Fitting a minibinder to a mixed surface on cysteine dioxygenase

The target is cysteine dioxygenase from Mycolicibacterium insubricum, and the site we're looking at poses a mixed problem. A greasy loop, with V41, P42 and P44, sits beside charged groups: E38 and R39 on a helix, R66 on a strand, and the acids D164 and E180 further along. There are also exposed backbone groups that need hydrogen-bonding partners. A binder has to cover the grease without neglecting the rest. Everything here is computed, structures and outcomes alike; nothing has been tested at the bench.

The target chain: MLLPRRLLSELAAAAGSGCDPDPALVEYLLATLPNITERAVPPPPGHPYSRTTLHCENTVEVMVARWAPRASCAPHDHGGSSGFVVALEGTFTETHYQWSGTDVVAAQSFPRDAGDVRGFGPRVIHAMVAGPTGGVTLHVYSPAPQRMNVYDLKRREILDLVGDFGAWIPDGHHPRIPFELTGARSWPI

The binder has 65 residues, with strands and a second helix facing the site. Our first working design: DDDDDDDDYYKLSVVVYDDDGVFATANFLIPAGDDIAAIIESIRDYFDKYYADDDLRIVFYLYYV

A model of the two together, with the target as the first chain:
Amino acid sequence: MLLPRRLLSELAAAAGSGCDPDPALVEYLLATLPNITERAVPPPPGHPYSRTTLHCENTVEVMVARWAPRASCAPHDHGGSSGFVVALEGTFTETHYQWSGTDVVAAQSFPRDAGDVRGFGPRVIHAMVAGPTGGVTLHVYSPAPQRMNVYDLKRREILDLVGDFGAWIPDGHHPRIPFELTGARSWPI
Amino acid sequence: DDDDDDDDYYKLSVVVYDDDGVFATANFLIPAGDDIAAIIESIRDYFDKYYADDDLRIVFYLYYV
């Protein structure tokens, strides 16, 4: 995808701030992405969502996620990156998580319906759940996440994953990744 | 050796082209026992439905991981 350089620079600054972006910037971005909800690659059976990458360079990543009905991602961060999310289609619930001692626990949940736009900072741990019809979300990150922490709350394990596959842990099909004690790890600032 | 919760996987890379080059990419981690050909066909069928406005070309790459 060839997005204008001026737009990419503005997206990098907005995403990097971790604040909600200016609505005019979001309108401009969407105007450069006609039919993006139809052009997002559909998730295969058994995958909760797909990641369709439109642009990726060190300073900025632009990605569209298509969600299966009622699908969820695992709680995750973005390896120290900030960003924002635009809900394009459907309904979602976003849950923020925090450390409580040696556990990662749900702290607060927010509805994220179509039209919603929200920034997030570099230390946010969150997950999203799509509504009964699934949906589509647009994501902008700055810098582009190279790796992410994905939190398996059932096993109380952190997976350090390359971001290409997104934040989900397939039933019965896990990458084998050594875990360290969570209290011993340094977290991105 | 250390196969408890691990299975063999493929990486399926989907590259979508328009007239200007690479429009988008998507990557999937697919268990080796899944029907990868059916997955590829479902993605092709989806994009065939939406080719009416643009000539998108879809290329698939499969890697053992």

The first candidate is D7E+Y46F+Y50R. On the binder's first helix, D7 hydrogen-bonds to target H173. On helix 2, Y46 lies against P42 and hydrogen-bonds to R66 and the backbone of E38, while Y50 has no lasting contact. Our model suggests that this combination does not affect recognition of the target, so the working design stays. E7 loses the histidine, F46 keeps only packing, against P42 and R66, and R50 now rests on E38. Perhaps these gains and losses offset each other.

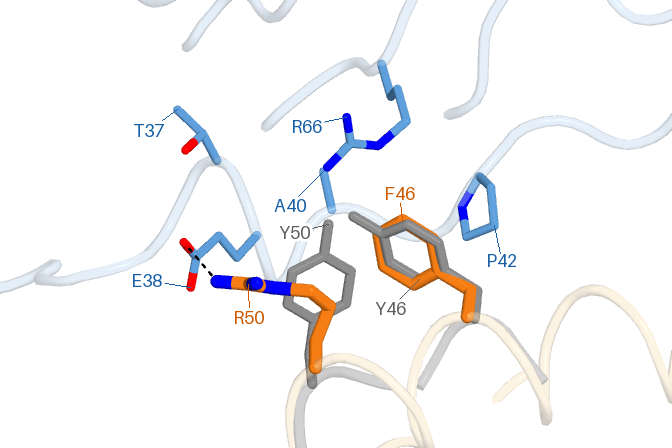
Y46F and Y50R near target residues E38, P42 and R66, with old side chains gray, new ones orange and the target's residues blue. Dashes in these pictures mark polar contacts in a single prediction; the text goes by what most predictions agree on, which may be fewer bonds.

Next comes D34E+Y51F. Both positions are in binder loops, and neither old side chain holds a lasting contact with the target. What D34E+Y51F does to binding is, by prediction, strengthen it. F51 now lies against N35, E38 and R39, while E34 makes only slight contact with P45. A plausible reason is that phenylalanine, lacking tyrosine's hydroxyl, is easier to bury. Both replacements are carried forward.

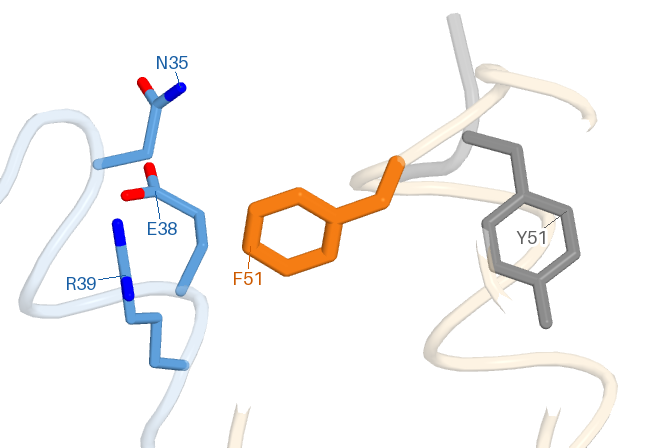
Y51F beside target residues N35, E38 and R39.

On that design we try Y9Q+I43T+Y46F. Y9, on strand 1, touches P170 and hydrogen-bonds to the backbone of D171. I43, on helix 2, grazes V41. Y46 now hydrogen-bonds to the backbones of E38 and A40 and covers E38 and P42. Here's what the trio does to this binder, as predicted: it lowers affinity, and by a lot. The model can't place the variant reliably, so there are no new contacts to read. All three replacements remove either hydrophobic surface or a polar group, and we can't tell which matters most. The working design stands.

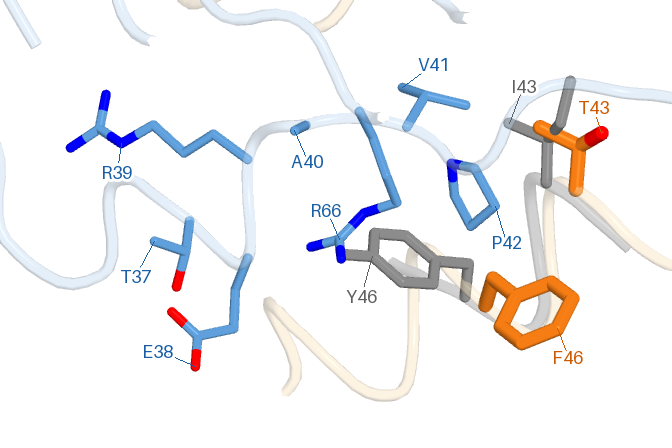
Y46F and I43T, with the variant laid onto the earlier design's pose, near target residues E38, V41, P42 and R66.

Now Y46F+K49R. Y46 has the contacts just described; K49, also on helix 2, touches nothing consistently. Our model suggests that Y46F+K49R hinders recognition of the target, a plain drop, and it is set aside. F46 still covers E38, A40, P42 and R66, but the hydrogen bonds to the backbone are gone. R49 is as idle as the lysine was. The missing hydroxyl is the likelier cause, though K49R came along with it.

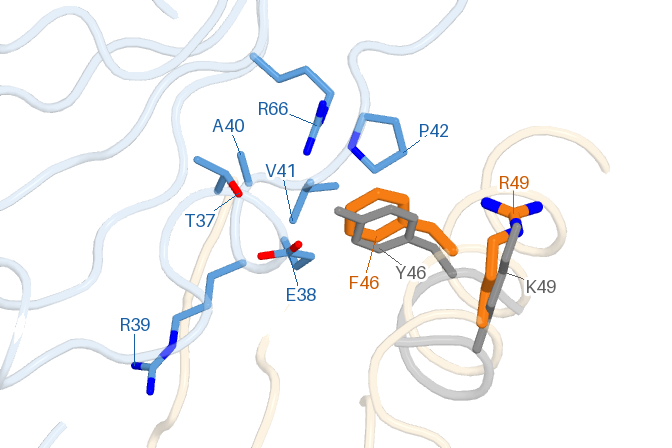
Y46F and K49R near target residues E38, A40, P42 and R66.

Here is F28M+Y46F. F28, on strand 2, fills a patch made by V41, P44, H47 and S50, and Y46 is as before. What F28M+Y46F does to binding, the model predicts, is weaken it severely. Again there is no trustworthy placement. Both replacements give something up, an aromatic ring at 28 and a hydroxyl at 46, and the result can't be divided between them. We keep the working design.

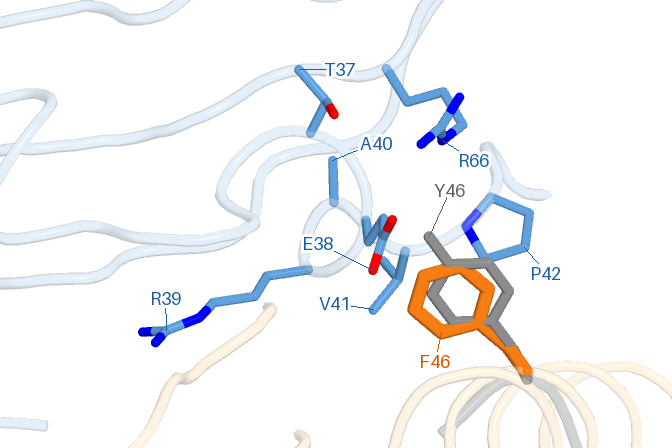
Y46F near target residues E38, A40, P42 and R66.

The next candidate is V22F+F28W+F51N. V22, on strand 2, makes slight contact with M1; F28 fills its patch; F51 covers N35, E38 and R39. Here's what the set does to this binder, in the model's estimate: it lowers affinity sharply. Yet W28 keeps every contact of the old ring and adds a hydrogen bond to S50, and F22 pairs with M1 through the backbone and reaches L54. N51, however, touches nothing lasting. Losing that hydrophobic ring may be part of the cost, but the three changes can't be separated. None is kept.

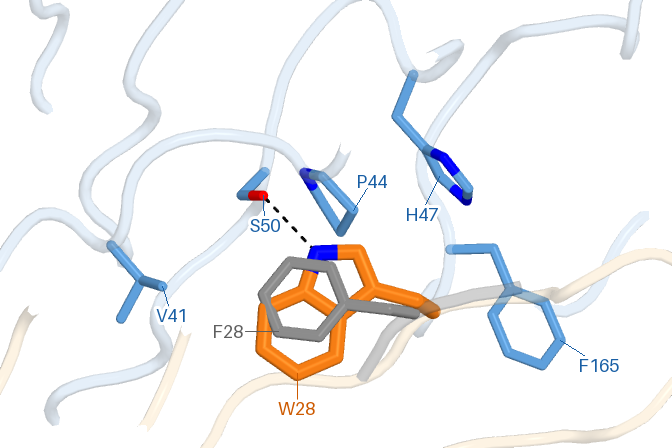
F28W among target residues V41, P44, H47 and S50.

Then I43K+F51P. I43 grazes V41, and F51 covers N35, E38 and R39. Our model suggests that I43K+F51P hinders recognition of the target, and strongly. No dependable pose comes back. Lysine brings a charge towards greasy V41, and proline has no aromatic ring, so either could hurt. The working design is unchanged.

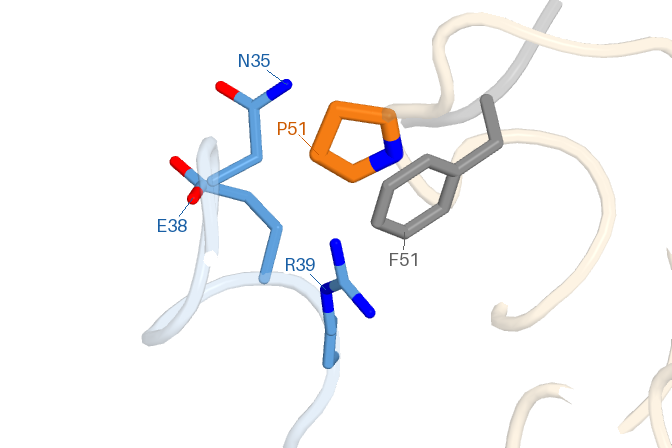
F51P, with the variant laid onto the earlier design's pose, near target residues N35, E38 and R39.

V22L+F47M follows. V22 makes its slight contact with M1, and F47, on helix 2, lies against V41. What V22L+F47M does to binding is weaken it, a plain loss by prediction. M47 still covers V41, and L22 gains backbone pairing with M1. Elsewhere, D18 loses its hydrogen bond to the backbone of M1, and I30 lets go of P44. The contacts don't settle the cause. We move on without these replacements.

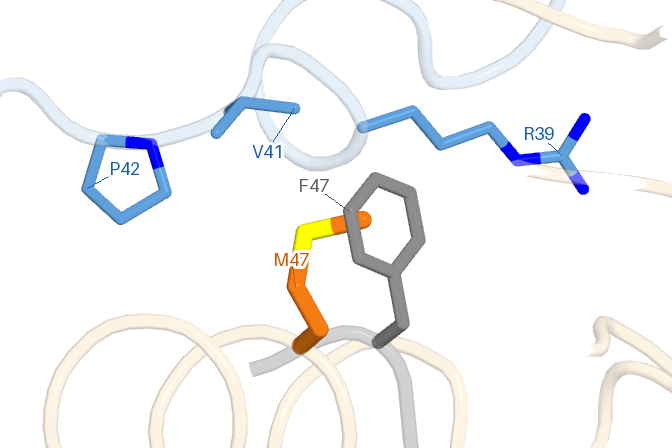
F47M near target residues R39, V41 and P42.

Now A26M+F47Y+V65L. A26, on strand 2, lightly touches V41, R51 and T52; F47 covers V41; V65, near the chain's end, touches nothing lasting. Here's what the trio does to this binder, as computed: it raises affinity, plainly. M26 settles against V41 and T52. Y47 keeps V41 and adds a hydrogen bond to the backbone of R39. L65 remains without contacts. The longer side chain at 26 and the new hydroxyl at 47 may both help, though they were not tested apart. All three join the working design.

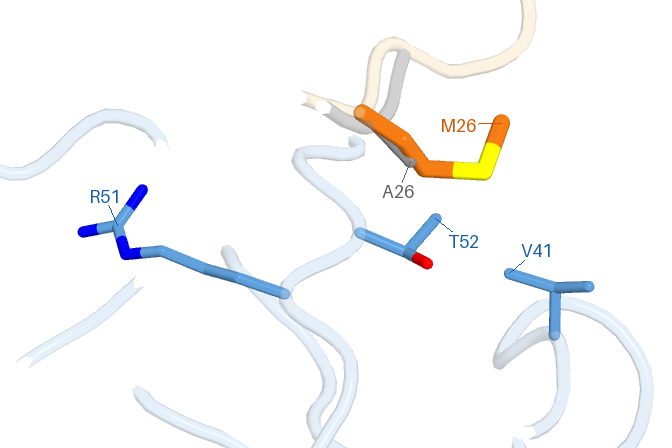
A26M near target residues V41, R51 and T52.

With those in place, Y46M+Y47L. Y46 hydrogen-bonds to the backbones of E38 and A40 and covers V41 and P42; Y47 has the contacts just gained. Our model suggests that Y46M+Y47L hinders recognition of the target, by a wide margin. M46 still covers V41 and P42, and L47 still covers V41, but every hydrogen bond from these two side chains is lost. Neither new side chain can form one like tyrosine's, which probably matters. Both tyrosines stay.

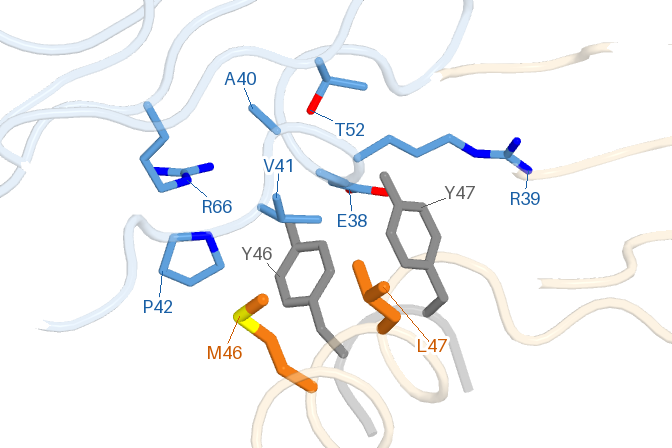
Y46M and Y47L near target residues E38, R39, V41 and P42.

T25H+Y46W is next. T25, on strand 2, pairs backbone to backbone with T53, and Y46 is as before. What T25H+Y46W does to binding is strengthen it, a plain predicted gain. H25 keeps the strand pairing. W46 keeps the hydrogen bond to the backbone of E38, gives up the one to A40, and covers V41, P42 and R66. Tryptophan's larger ring, which still carries a polar group, may explain the gain, with T25H's share unknown. Both are carried forward.

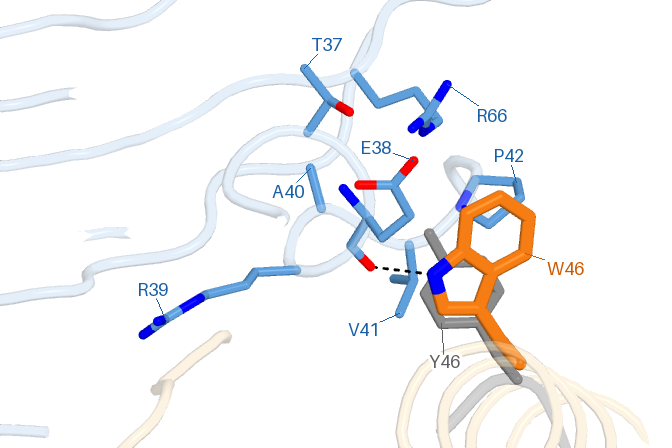
Y46W near target residues E38, V41, P42 and R66.

Consider K11Y+F51Y. K11, on strand 1, forms salt bridges with D164 and E180, and F51 covers N35, E38 and R39. Here's what K11Y+F51Y does to this binder, according to the model: it lowers affinity, heavily. Neither tyrosine holds a lasting contact. Tyrosine has no positive charge to offer two acids, a likely part of the loss. K11 and F51 remain.

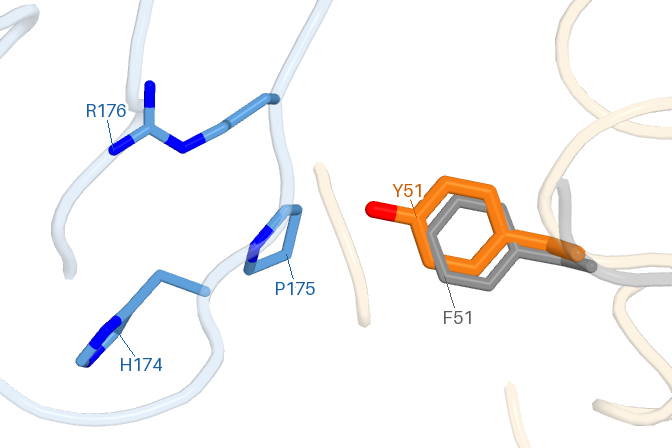
F51Y, with the old binder laid onto the new pose, near target residues H174, P175 and R176.

Then F28Y+Y47Q. F28 now covers P44, H47 and S50; Y47 covers V41 and hydrogen-bonds to the backbone of R39. Our model suggests that F28Y+Y47Q hinders recognition of the target, again strongly. The pose is too uncertain to interpret. One replacement adds a hydroxyl to a greasy contact and the other removes a ring, so blame stays shared. Nothing changes in the working design.

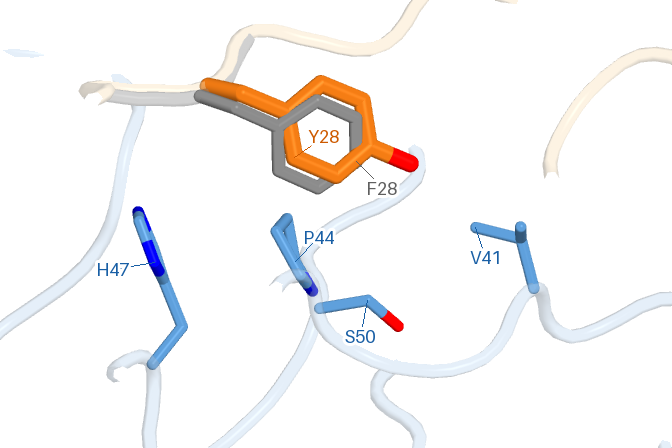
F28Y near target residues V41, P44, H47 and S50.

K11L+H25M+L29N comes next. K11 holds its two acids, H25 pairs with T53 through the backbone, and L29, on strand 2, hydrogen-bonds to H47 through its backbone while its side chain covers F165. What K11L+H25M+L29N does to binding is, by prediction, weaken it plainly. M25 and N29 keep those contacts, and N27 gains a hydrogen bond to D164, but L11 reaches nothing. The lost positive charge is the simplest suspect. The working design holds.

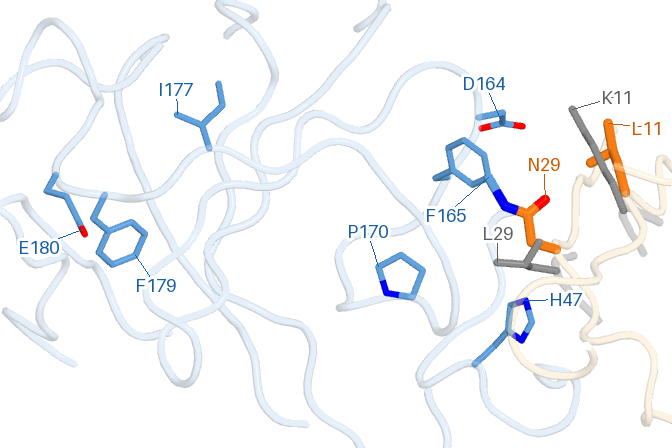
L29N and K11L near target residues H47, D164, F165 and E180.

Finally, F23W+F28G. F23, on strand 2, covers R39 and hydrogen-bonds to it through the backbone; F28 covers P44, H47 and S50. Here's what F23W+F28G does to this binder, as modelled: it lowers affinity greatly. The whole pose shifts. W23 touches M1 and R39 without that hydrogen bond, and G28 touches nothing. Glycine has no side chain to fill the patch, which probably contributes. Neither is kept.

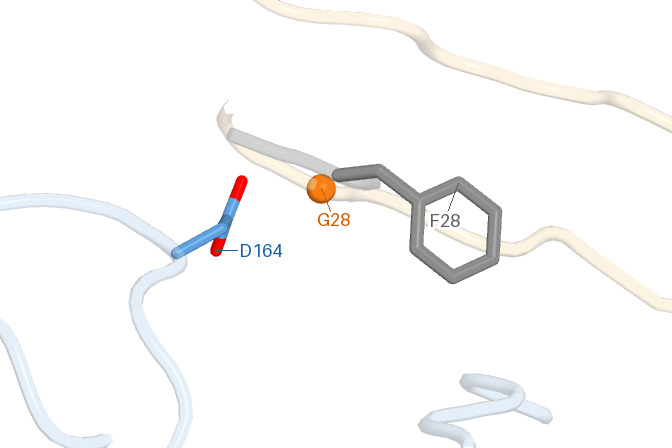
F28G, with the old binder laid onto the new pose, near target residue D164.

So the best design is the one carrying D34E, Y51F, A26M, F47Y, V65L, T25H and Y46W, predicted to bind far better than the start: DDDDDDDDYYKLSVVVYDDDGVFAHMNFLIPAGEDIAAIIESIRDWYDKYFADDDLRIVFYLYYL

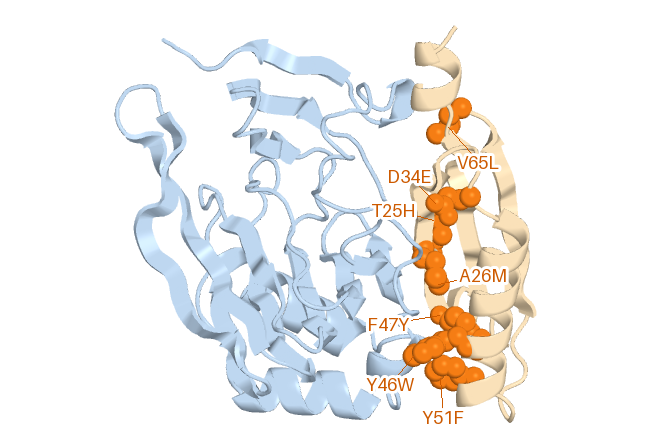
The whole final complex, target pale blue and binder pale orange, with the side chains that differ from the start as orange spheres.

What does this target want from a binder? The predictions favor a large aromatic at 46 that can also hydrogen-bond: tryptophan or tyrosine, rather than phenylalanine or methionine. At 47 they favor tyrosine, which covers V41 and reaches the backbone of R39. Positions 28 and 51 favor phenylalanine; every substitute tried there came with a predicted loss, though always alongside other changes. Tryptophan at 28 kept its contacts, so contact alone is no guarantee. Position 11 favors a positive charge facing D164 and E180, and 26 seems to suit methionine against V41 and T52. Keep the backbone hydrogen bonds from F23, H25 and L29. Avoid trimming the aromatics, dropping the lysine, or putting polar or charged side chains at 43, with the caution that these replacements were never tested alone.